# Reshaping a minibinder against ATP synthase subunit epsilon

The surface covered by this binder runs from the target's N-terminal tail, across a glycine-rich loop, and onto neighboring strands, mixing greasy side chains with exposed backbone and acidic groups. The target is the ATP synthase F1 subunit epsilon from Chloroflexota, and the binder is a helical miniprotein of 94 residues.

Target sequence: MMADLPERMVLEVVTPEGVVLREKARELLVEASDGWIGILPGHAPLIARLKGGVLEYEGDDGRRHVTIGEGTLKVRPEKVTVLTRTAILR

Starting binder: NKVKRAIKEMTEAKGSLPPALRAILDGDEKDLEKILEKLKKIYEKYPENEKEIRKEYAKVVLKVFKKMGIEYDDYDLEMTVRQFVFYIKRVLSE

Co-folded model of the target and the binder:
């Protein structure tokens, strides 16, 4: 009855200078214009515009935060890509 | 109230939720509160055992889907369960 969805997804944060972050994640939270968006592994394809702010994710080493600018969120079941002009790893 | 906090967070993220879960959120908020209180108790019963939590959540979610006449596929069921685990975990961690 239940789908066989992955337990991890690849989170990739990309700026004009290149890939700033590429890690496995169990969950992702990102600020959007009307609140935050929670993405879990296996999420159906989605493309969304981001207003900028904080991106929070849970990886193998715990919860981490990235400050990002405006950009685009591209979601696939096993990979999430954030295209943004700036990213500050915290 | 932790359950009301979870409702608020899910409502703010409604556009990223599976269609079947969105349908639950569109229903009576008091019914949603009852569902979440039950899920919270299940989470607390099985500390650090997410596989068992997901199994128990699936039983609850299936009953809710049937009671509300919500159509769903395997993705809706699995992702609804995972989303509930995610939001319950968040409010219990506060």
């Amino acid at each position: 009855m239940m789908a066989d969805l992955p337990e991890r997804m690849v989170l990739e944060v990309v700026t004009p200078e290149g890939v700033v972050l590429r890690e496995k994640a169990r969950e992702l939270l990102v600020e959007a214009s009307d609140g935050w968006i929670g993405i879990l592994p296996g999420h159906a394809p989605l493309i969304a515009r981001l207003k900028g702010g904080v991106l929070e994710y849970e990886g193998d080493d715990g919860r981490r935060h990235v400050t990002i600018g405006e950009g685009t969120l591209k979601v696939r079941p096993e990979k999430v890509t954030v295209l943004t002009r700036t990213a500050i790893l915290r | 109230n932790k359950v009301k906090r979870a409702i608020k967070e899910m409502t703010e993220a409604k556009g990223s939720l599976p269609p079947a879960l969105r349908a639950i959120l569109d229903g009576d908020e008091k019914d949603l509160e009852k569902i979440l209180e039950k899920l919270k108790k299940i989470y607390e019963k099985y500390p650090e055992n997410e596989k068992e939590i997901r199994k128990e959540y699936a039983k609850v979610v299936l009953k809710v889907f049937k009671k509300m006449g919500i159509e769903y596929d395997d993705y809706d069921l699995e992702m609804t369960v995972r989303q509930f685990v995610f939001y319950i975990k968040r409010v219990l961690s506060e």

None of these binders has been made or assayed; all structures and binding effects are predictions.

The binder's helix 5 lies along this surface, while helix 1 meets the target near Trp36 and His43, and helix 4 reaches the tail. Each mutant is compared with the parent sequence, meaning the best design up to that point. Replacements are always in the binder.

## Helix 1 and the surrounding scaffold

Ser16→Thr leaves the binder's predicted hold on the target about as it was, and is not kept. Threonine preserves the backbone hydrogen bond to target His43, and its extra methyl group accompanies new packing on target Ile37 and Leu46. Meanwhile, binder Glu9 loses contact with target Trp36, which may offset the gain.

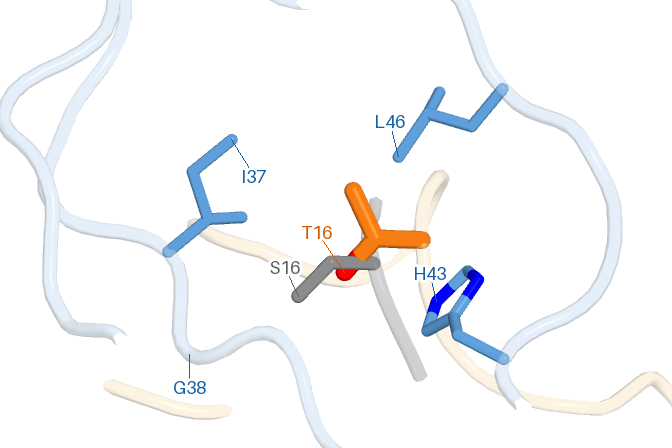
Ser16→Thr near target Ile37, His43 and Leu46, with the old side chain gray, the new one orange and target residues blue. The close-ups each come from a single predicted structure, whose polar contacts are dashed; the text counts only contacts that most of the models share.

In simulations, the mutant combining Glu9→Gln, Tyr72→His and Tyr87→Glu is predicted to bind far less favorably than the parent sequence. No reliable complex emerges. Previously, binder Glu9 packed on target Trp36, Tyr87 grazed it, and Tyr72 made no lasting contact. Losing two tyrosines could disturb either fold or interface, but the replacements cannot be judged separately.

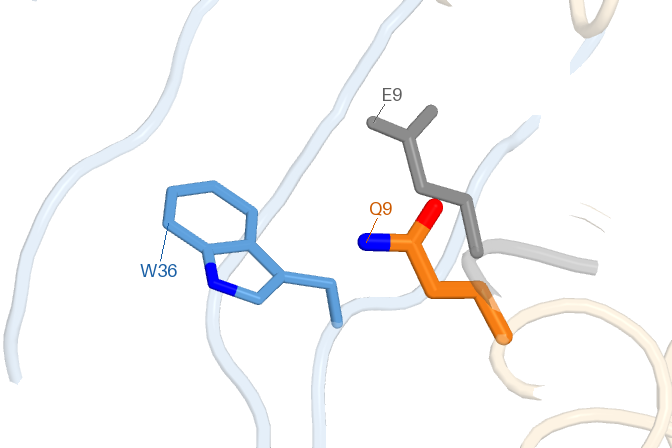
Glu9→Gln beside target Trp36.

Tyr57→Phe appears to boost predicted binding, and this mutant becomes the parent sequence. Neither ring at this helix 4 position steadily touches the target, so removing the hydroxyl presumably acts through the binder's own packing. Elsewhere, binder Arg90 gains a salt bridge to target Glu56, and Glu9 releases target Trp36.

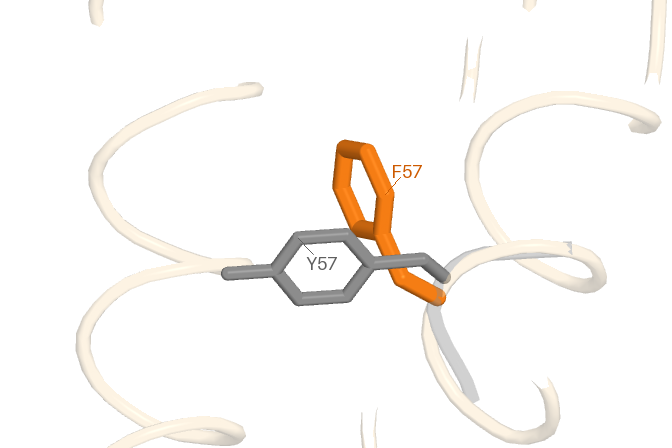
Tyr57→Phe, with no target residue near enough to show.

## Helix 5 against the tail and loop

Next come Tyr75→Phe and Leu77→Arg together. Predicted binding is greatly diminished, with no dependable placement of the binder. Binder Tyr75 had packed on target Leu5, His43 and Ala44 and hydrogen-bonded to the Ala44 backbone, while Leu77 rested on target Met2. The pair removes a hydroxyl and puts charge at a greasy contact; either could be costly.

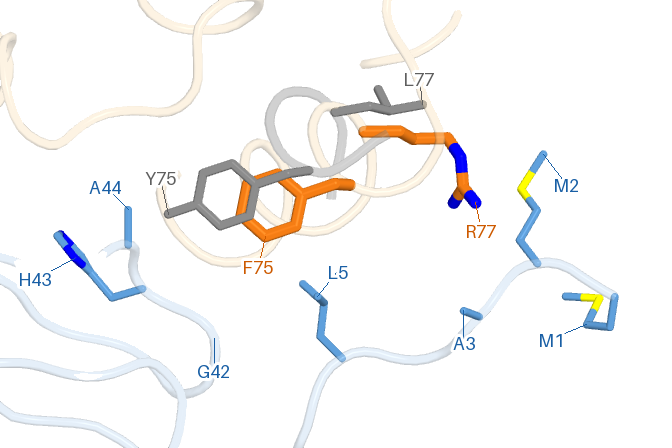
Tyr75→Phe and Leu77→Arg near target Met2, Leu5, His43 and Ala44.

For Ala13→Leu with Leu77→Lys, the computed outcome is strongly negative for binding. The larger Leu13 packs on target Trp36 and Ile37, but Lys77 only brushes target Met2. Binder Ala58 also loses Met2, and Asp74 loses both its packing on target Met1 and its backbone hydrogen bond with Ala3. Lysine may loosen the tail, although crowding by Leu13 could contribute.

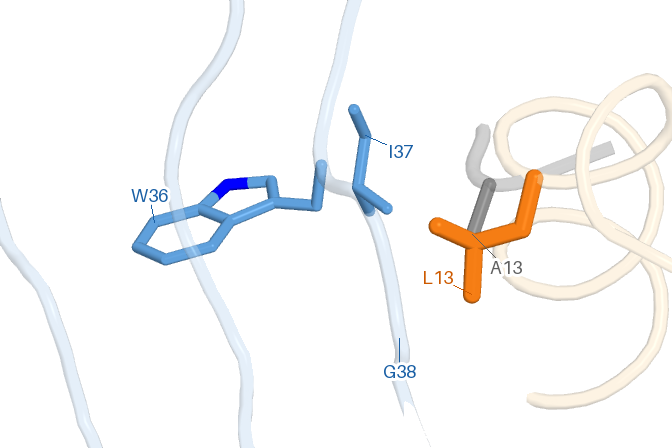
Ala13→Leu beside target Trp36, Ile37 and Gly38.

With Arg54→Gln and Gln83→Val, the modelled interface binds far worse, and the binder's position becomes uncertain. Binder Arg54 had formed a salt bridge with target Glu7, which neutral glutamine cannot reproduce. Gln83 had packed on target Leu40; valine is shorter and less suited to a helix. Both are plausible causes.

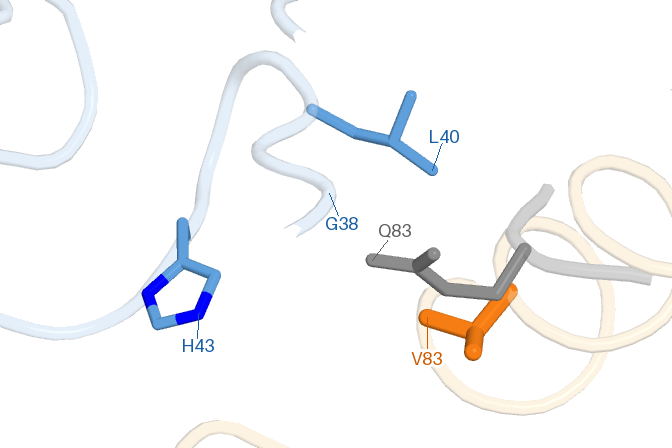
Gln83→Val near target Gly38, Leu40 and His43.

Met79→Thr with Arg90→Leu leaves the predicted hold much looser, without a trustworthy pose. Binder Met79 had lain against target Leu5, Leu40 and Gly42, a spread that small, polar threonine is unlikely to cover. Leucine at 90 removes a like-charge encounter with target Arg63, but also the salt bridge to Glu56.

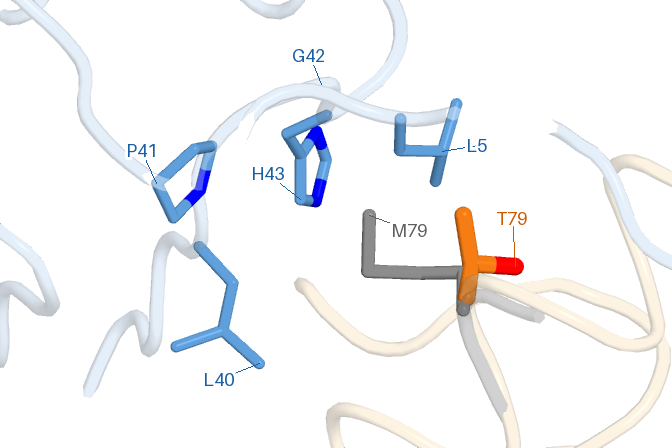
Met79→Thr overlaid on the parent's pose, near target Leu5, Leu40 and Gly42.

The mutant carrying Thr11→Lys, Glu48→Asp and Gln83→Met is predicted to bind more favorably, and it becomes the parent sequence. Positions 11 and 48 have no stable target contact before or after. Met83 packs on target Leu40 as glutamine did, while binder Met79 loses target Gly42. A nonpolar chain should suit leucine better than an amide does, but the credit belongs to the trio.

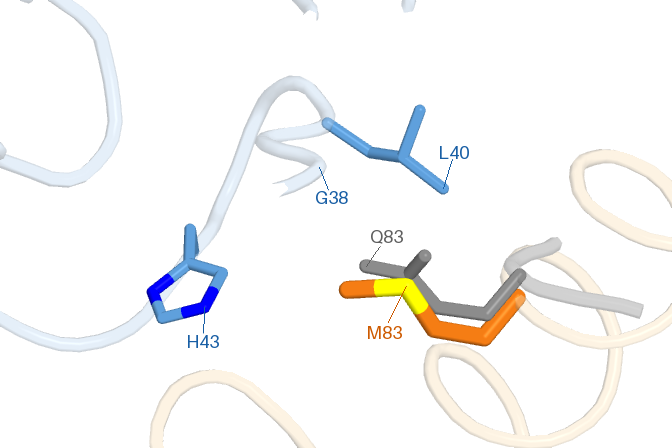
Gln83→Met near target Gly38, Leu40 and His43.

## The rim and center of the contact face

Glu12→Lys with Val81→Ile appears to compromise predicted binding. Binder Glu12 had grazed target Asp34 and Trp36; lysine grazes only Asp34 and forms no salt bridge despite its opposite charge. Position 81 makes no persistent contact in either form, and binder Met79 regains target Gly42. These small shifts do not explain the decline.

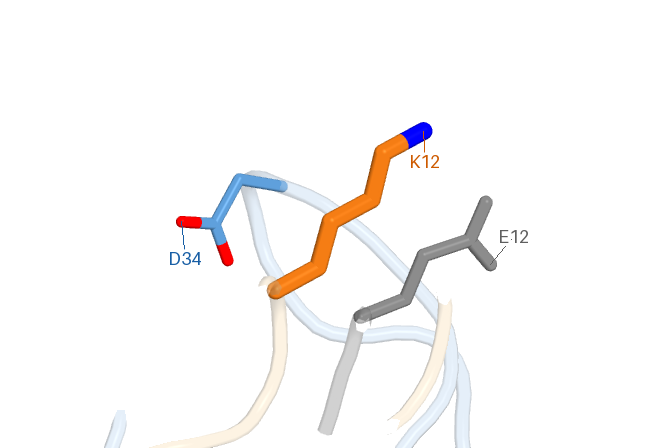
Glu12→Lys beside target Asp34.

Asp74→Asn is examined alongside Tyr75→Phe. Predicted binding is sharply diminished, and no convincing complex forms. Binder Asp74 had packed on target Met2 and Ala3, next to the Tyr75 contacts with target Leu5 and Ala44. Both replacements preserve approximate shape, yet one removes a charge and the other a hydrogen-bonding group.

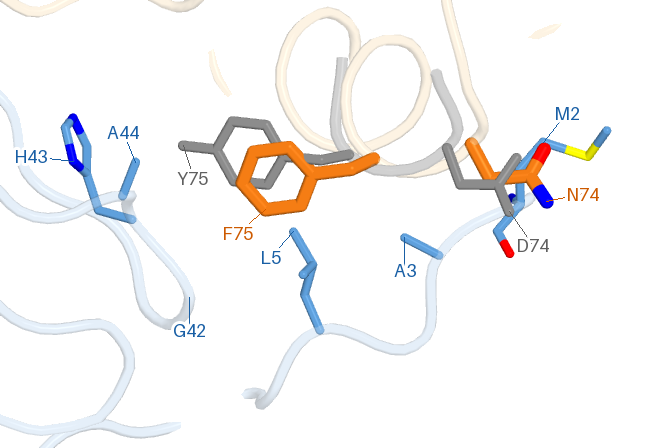
Tyr75→Phe and Asp74→Asn overlaid on the parent's pose, near target Met2, Ala3, Leu5 and Ala44.

For Tyr75→Phe alone, the computed outcome is strongly negative for binding, again with no reliable pose. Phenylalanine retains the ring that packed on target Leu5 and Ala44, so the likely loss is the hydroxyl's hydrogen bond to the Ala44 backbone. This replacement could by itself account for both earlier double mutants containing it, leaving their other replacements unjudged.

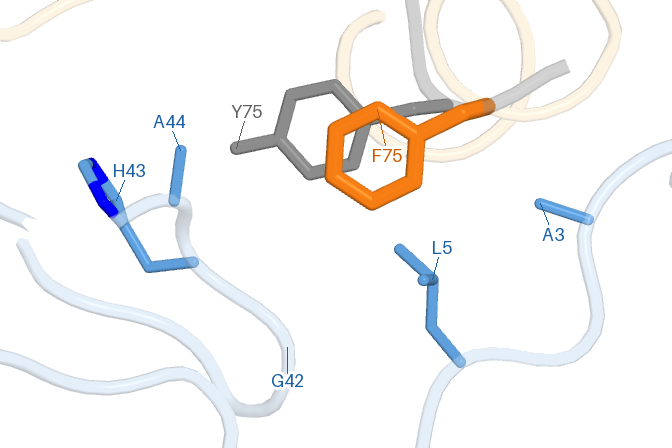
Tyr75→Phe overlaid on the parent's pose, near target Leu5, His43 and Ala44.

With Met83→Ala, the modelled interface binds far worse, and the binder finds no dependable position. Methionine had packed on target Leu40, whereas alanine's lone methyl group probably leaves a gap. Together with the valine mutant, this suggests that position 83 needs reach as well as nonpolar character.

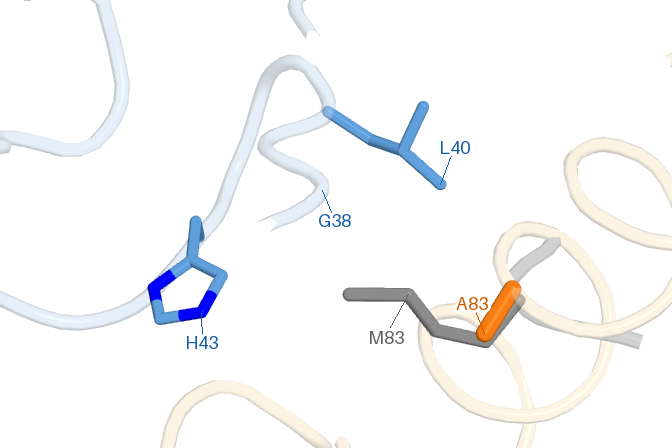
Met83→Ala near target Gly38, Leu40 and His43.

Gly15→Ala, Ser16→Arg and Lys89→Arg together leave the predicted hold much looser. Yet binder Arg16 keeps the backbone hydrogen bond to target His43, packs on Ile37 and Leu46, and forms a salt bridge with Asp34. Arg89 preserves the bridge to target Glu27, and binder Met79 regains Gly42, while position 15 loses only a faint touch on target Leu46. The contacts do not explain this result, a reminder that adding them is no guarantee of improvement.

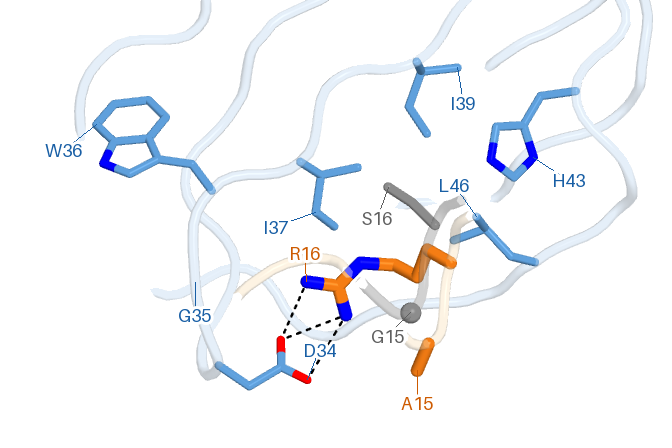
Ser16→Arg and Gly15→Ala near target Asp34, Ile37, His43 and Leu46.

In simulations, the Val81→Leu and Arg82→Asn mutant is predicted to bind far less favorably and has no credible pose. Binder Val81 had no steady target contact, but Arg82 packed on target Leu5, hydrogen-bonded to the Leu5 and Pro6 backbone, and paired with Glu7. Short, neutral asparagine is unlikely to do all this, making it the likelier cause.

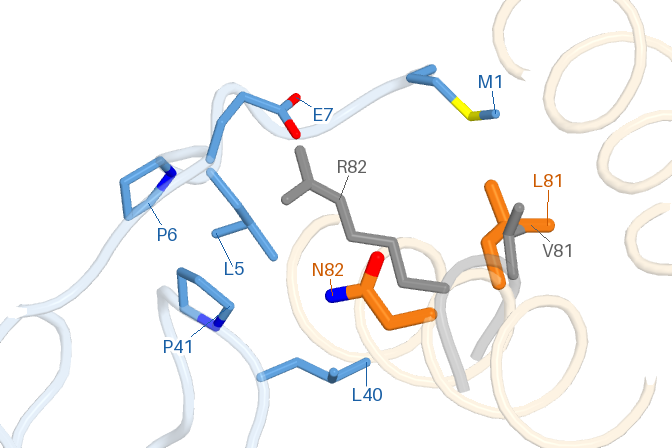
Arg82→Asn and Val81→Leu overlaid on the parent's pose, near target Leu5, Pro6 and Glu7.

Arg54→Glu with Met83→Tyr appears to compromise predicted binding. The charge reversal removes the salt bridge to target Glu7. Tyr83 packs on target Gly38, Leu40 and His43 and hydrogen-bonds to the Gly38 backbone. Binder Tyr75 and Arg82 gain hydrogen bonds to the target backbone at Gly42 and Pro41, respectively, and Met79 regains Gly42. However, Met79 loses target Leu40, and Arg82 loses its packing and hydrogen bond at Leu5. The bulky ring may pull the contacts toward the loop at the tail's expense, though the lost bridge could also be responsible.

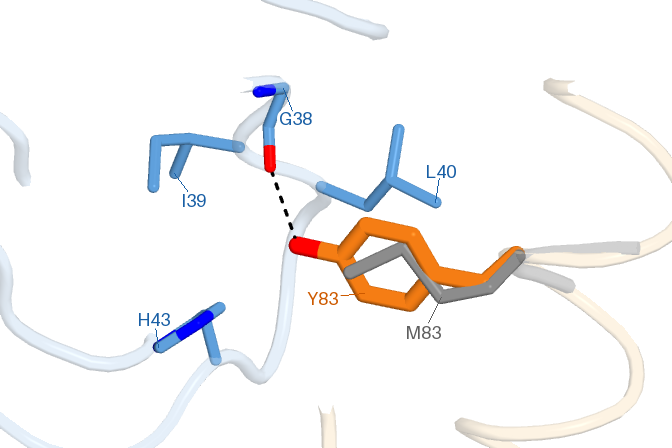
Met83→Tyr near target Gly38, Leu40 and His43.

## The two ends of helix 5 and the periphery

Here Tyr75→His, Leu77→Ile and Val81→Thr are examined together. Predicted binding is greatly diminished, leaving the complex poorly defined. Histidine can form hydrogen bonds, but is shorter than tyrosine and may not reach the target's Ala44 backbone. Isoleucine also reshapes the side chain that packed on target Met2, while threonine adds polarity at a position without steady target contact.

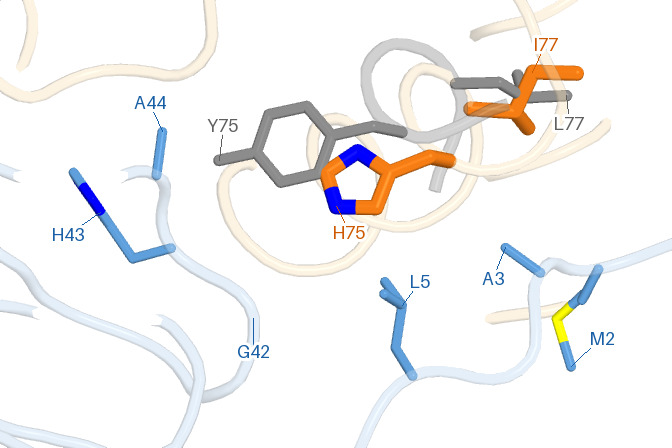
Tyr75→His and Leu77→Ile near target Met2, Leu5, His43 and Ala44.

For Lys55→Gln with Arg90→Ala, the computed outcome is strongly negative for binding, with no settled pose. Binder Lys55 had no lasting target contact, whereas Arg90 packed on target Leu29 and, in an earlier parent, paired with Glu56. Both mutants lacking this arginine fare badly, suggesting that its length and charge matter, though neither isolates it.

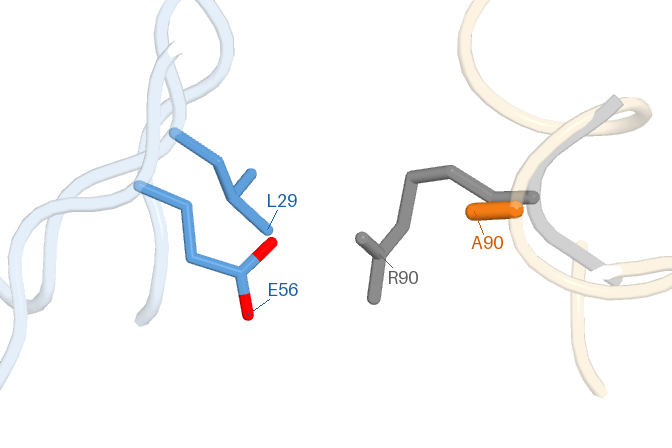
Arg90→Ala overlaid on the parent's pose, near target Leu29 and Glu56.

With Leu77→Phe and Val91→Ala, the modelled interface binds better, and this mutant becomes the parent sequence. Phe77 packs on target Met1, where leucine used Met2; position 91 has no steady contact either way. Binder Glu12 gains target Gly35, while Asp74 loses Met2 and Tyr75 loses Leu5. An aromatic ring is a good partner for methionine, although Ala91 may also contribute.

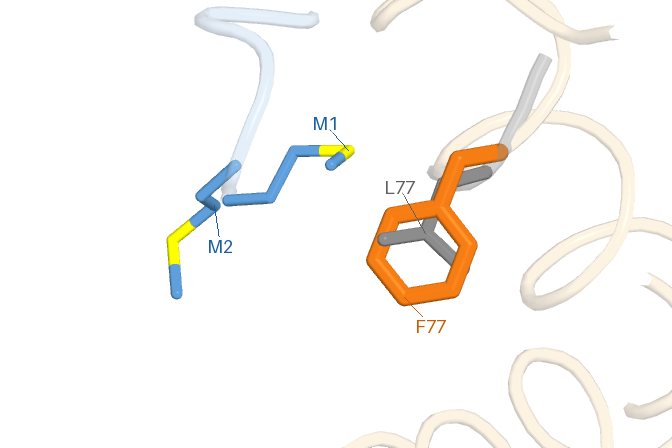
Leu77→Phe beside target Met1 and Met2.

Glu9→Tyr leaves the predicted hold tighter, and is carried forward. Neither side chain at this helix 1 position steadily touches the target. The contacts offer no explanation, so the effect may be indirect, through the binder's structure or charge.

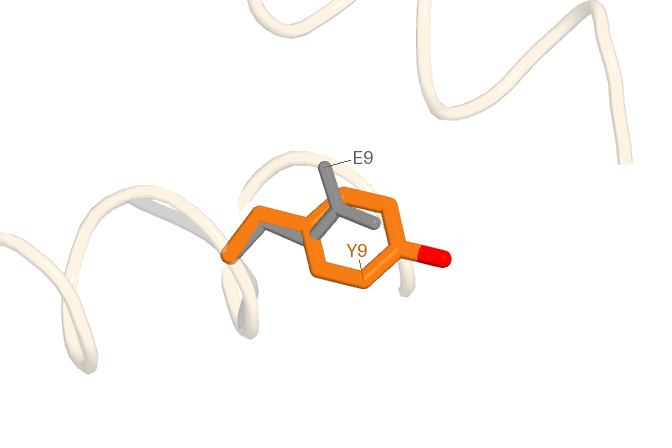
Glu9→Tyr, with no target residue near enough to show.

## The assembled interface

The best design overall carries Glu9→Tyr, Thr11→Lys, Glu48→Asp, Tyr57→Phe, Leu77→Phe, Gln83→Met and Val91→Ala. It is predicted to bind far better than the starting binder, with a confidently modelled interface.

Final binder: NKVKRAIKYMKEAKGSLPPALRAILDGDEKDLEKILEKLKKIYEKYPDNEKEIRKEFAKVVLKVFKKMGIEYDDYDFEMTVRMFVFYIKRALSE

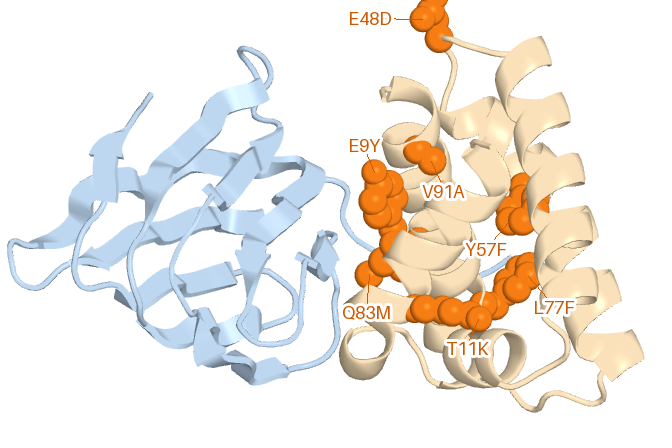
The whole final complex, with the target pale blue, the binder pale orange and side chains that differ from the start shown as orange spheres.

The predictions favor a binder whose helix 5 combines nonpolar packing with well-placed polar groups. The clearest preferences are tyrosine at 75, hydrogen-bonded to the target's Ala44 backbone, and a long side chain such as methionine at 83, against target Leu40. Binder Met79 and Phe86 also cover Leu40, and a large nonpolar residue at 77 meets the target's N-terminal methionines.

Basic residues appear to suit the acidic border: binder Arg54 and Arg82 pair with target Glu7, Lys89 with Glu27, and Arg90 with Glu56. Binder Glu12, Ser16 and Tyr87 add hydrogen bonds at target Trp36, His43 and Gly38, respectively.

The predictions disfavor removing the Tyr75 hydroxyl or shortening residue 83. With less certainty, because these changes came in combinations, they also argue against charge at 77, a small residue at 79, and losing arginine at 54, 82 or 90. Positions outside the interface, such as 9 and 57, are worth varying, since both yield predicted gains without steady target contact.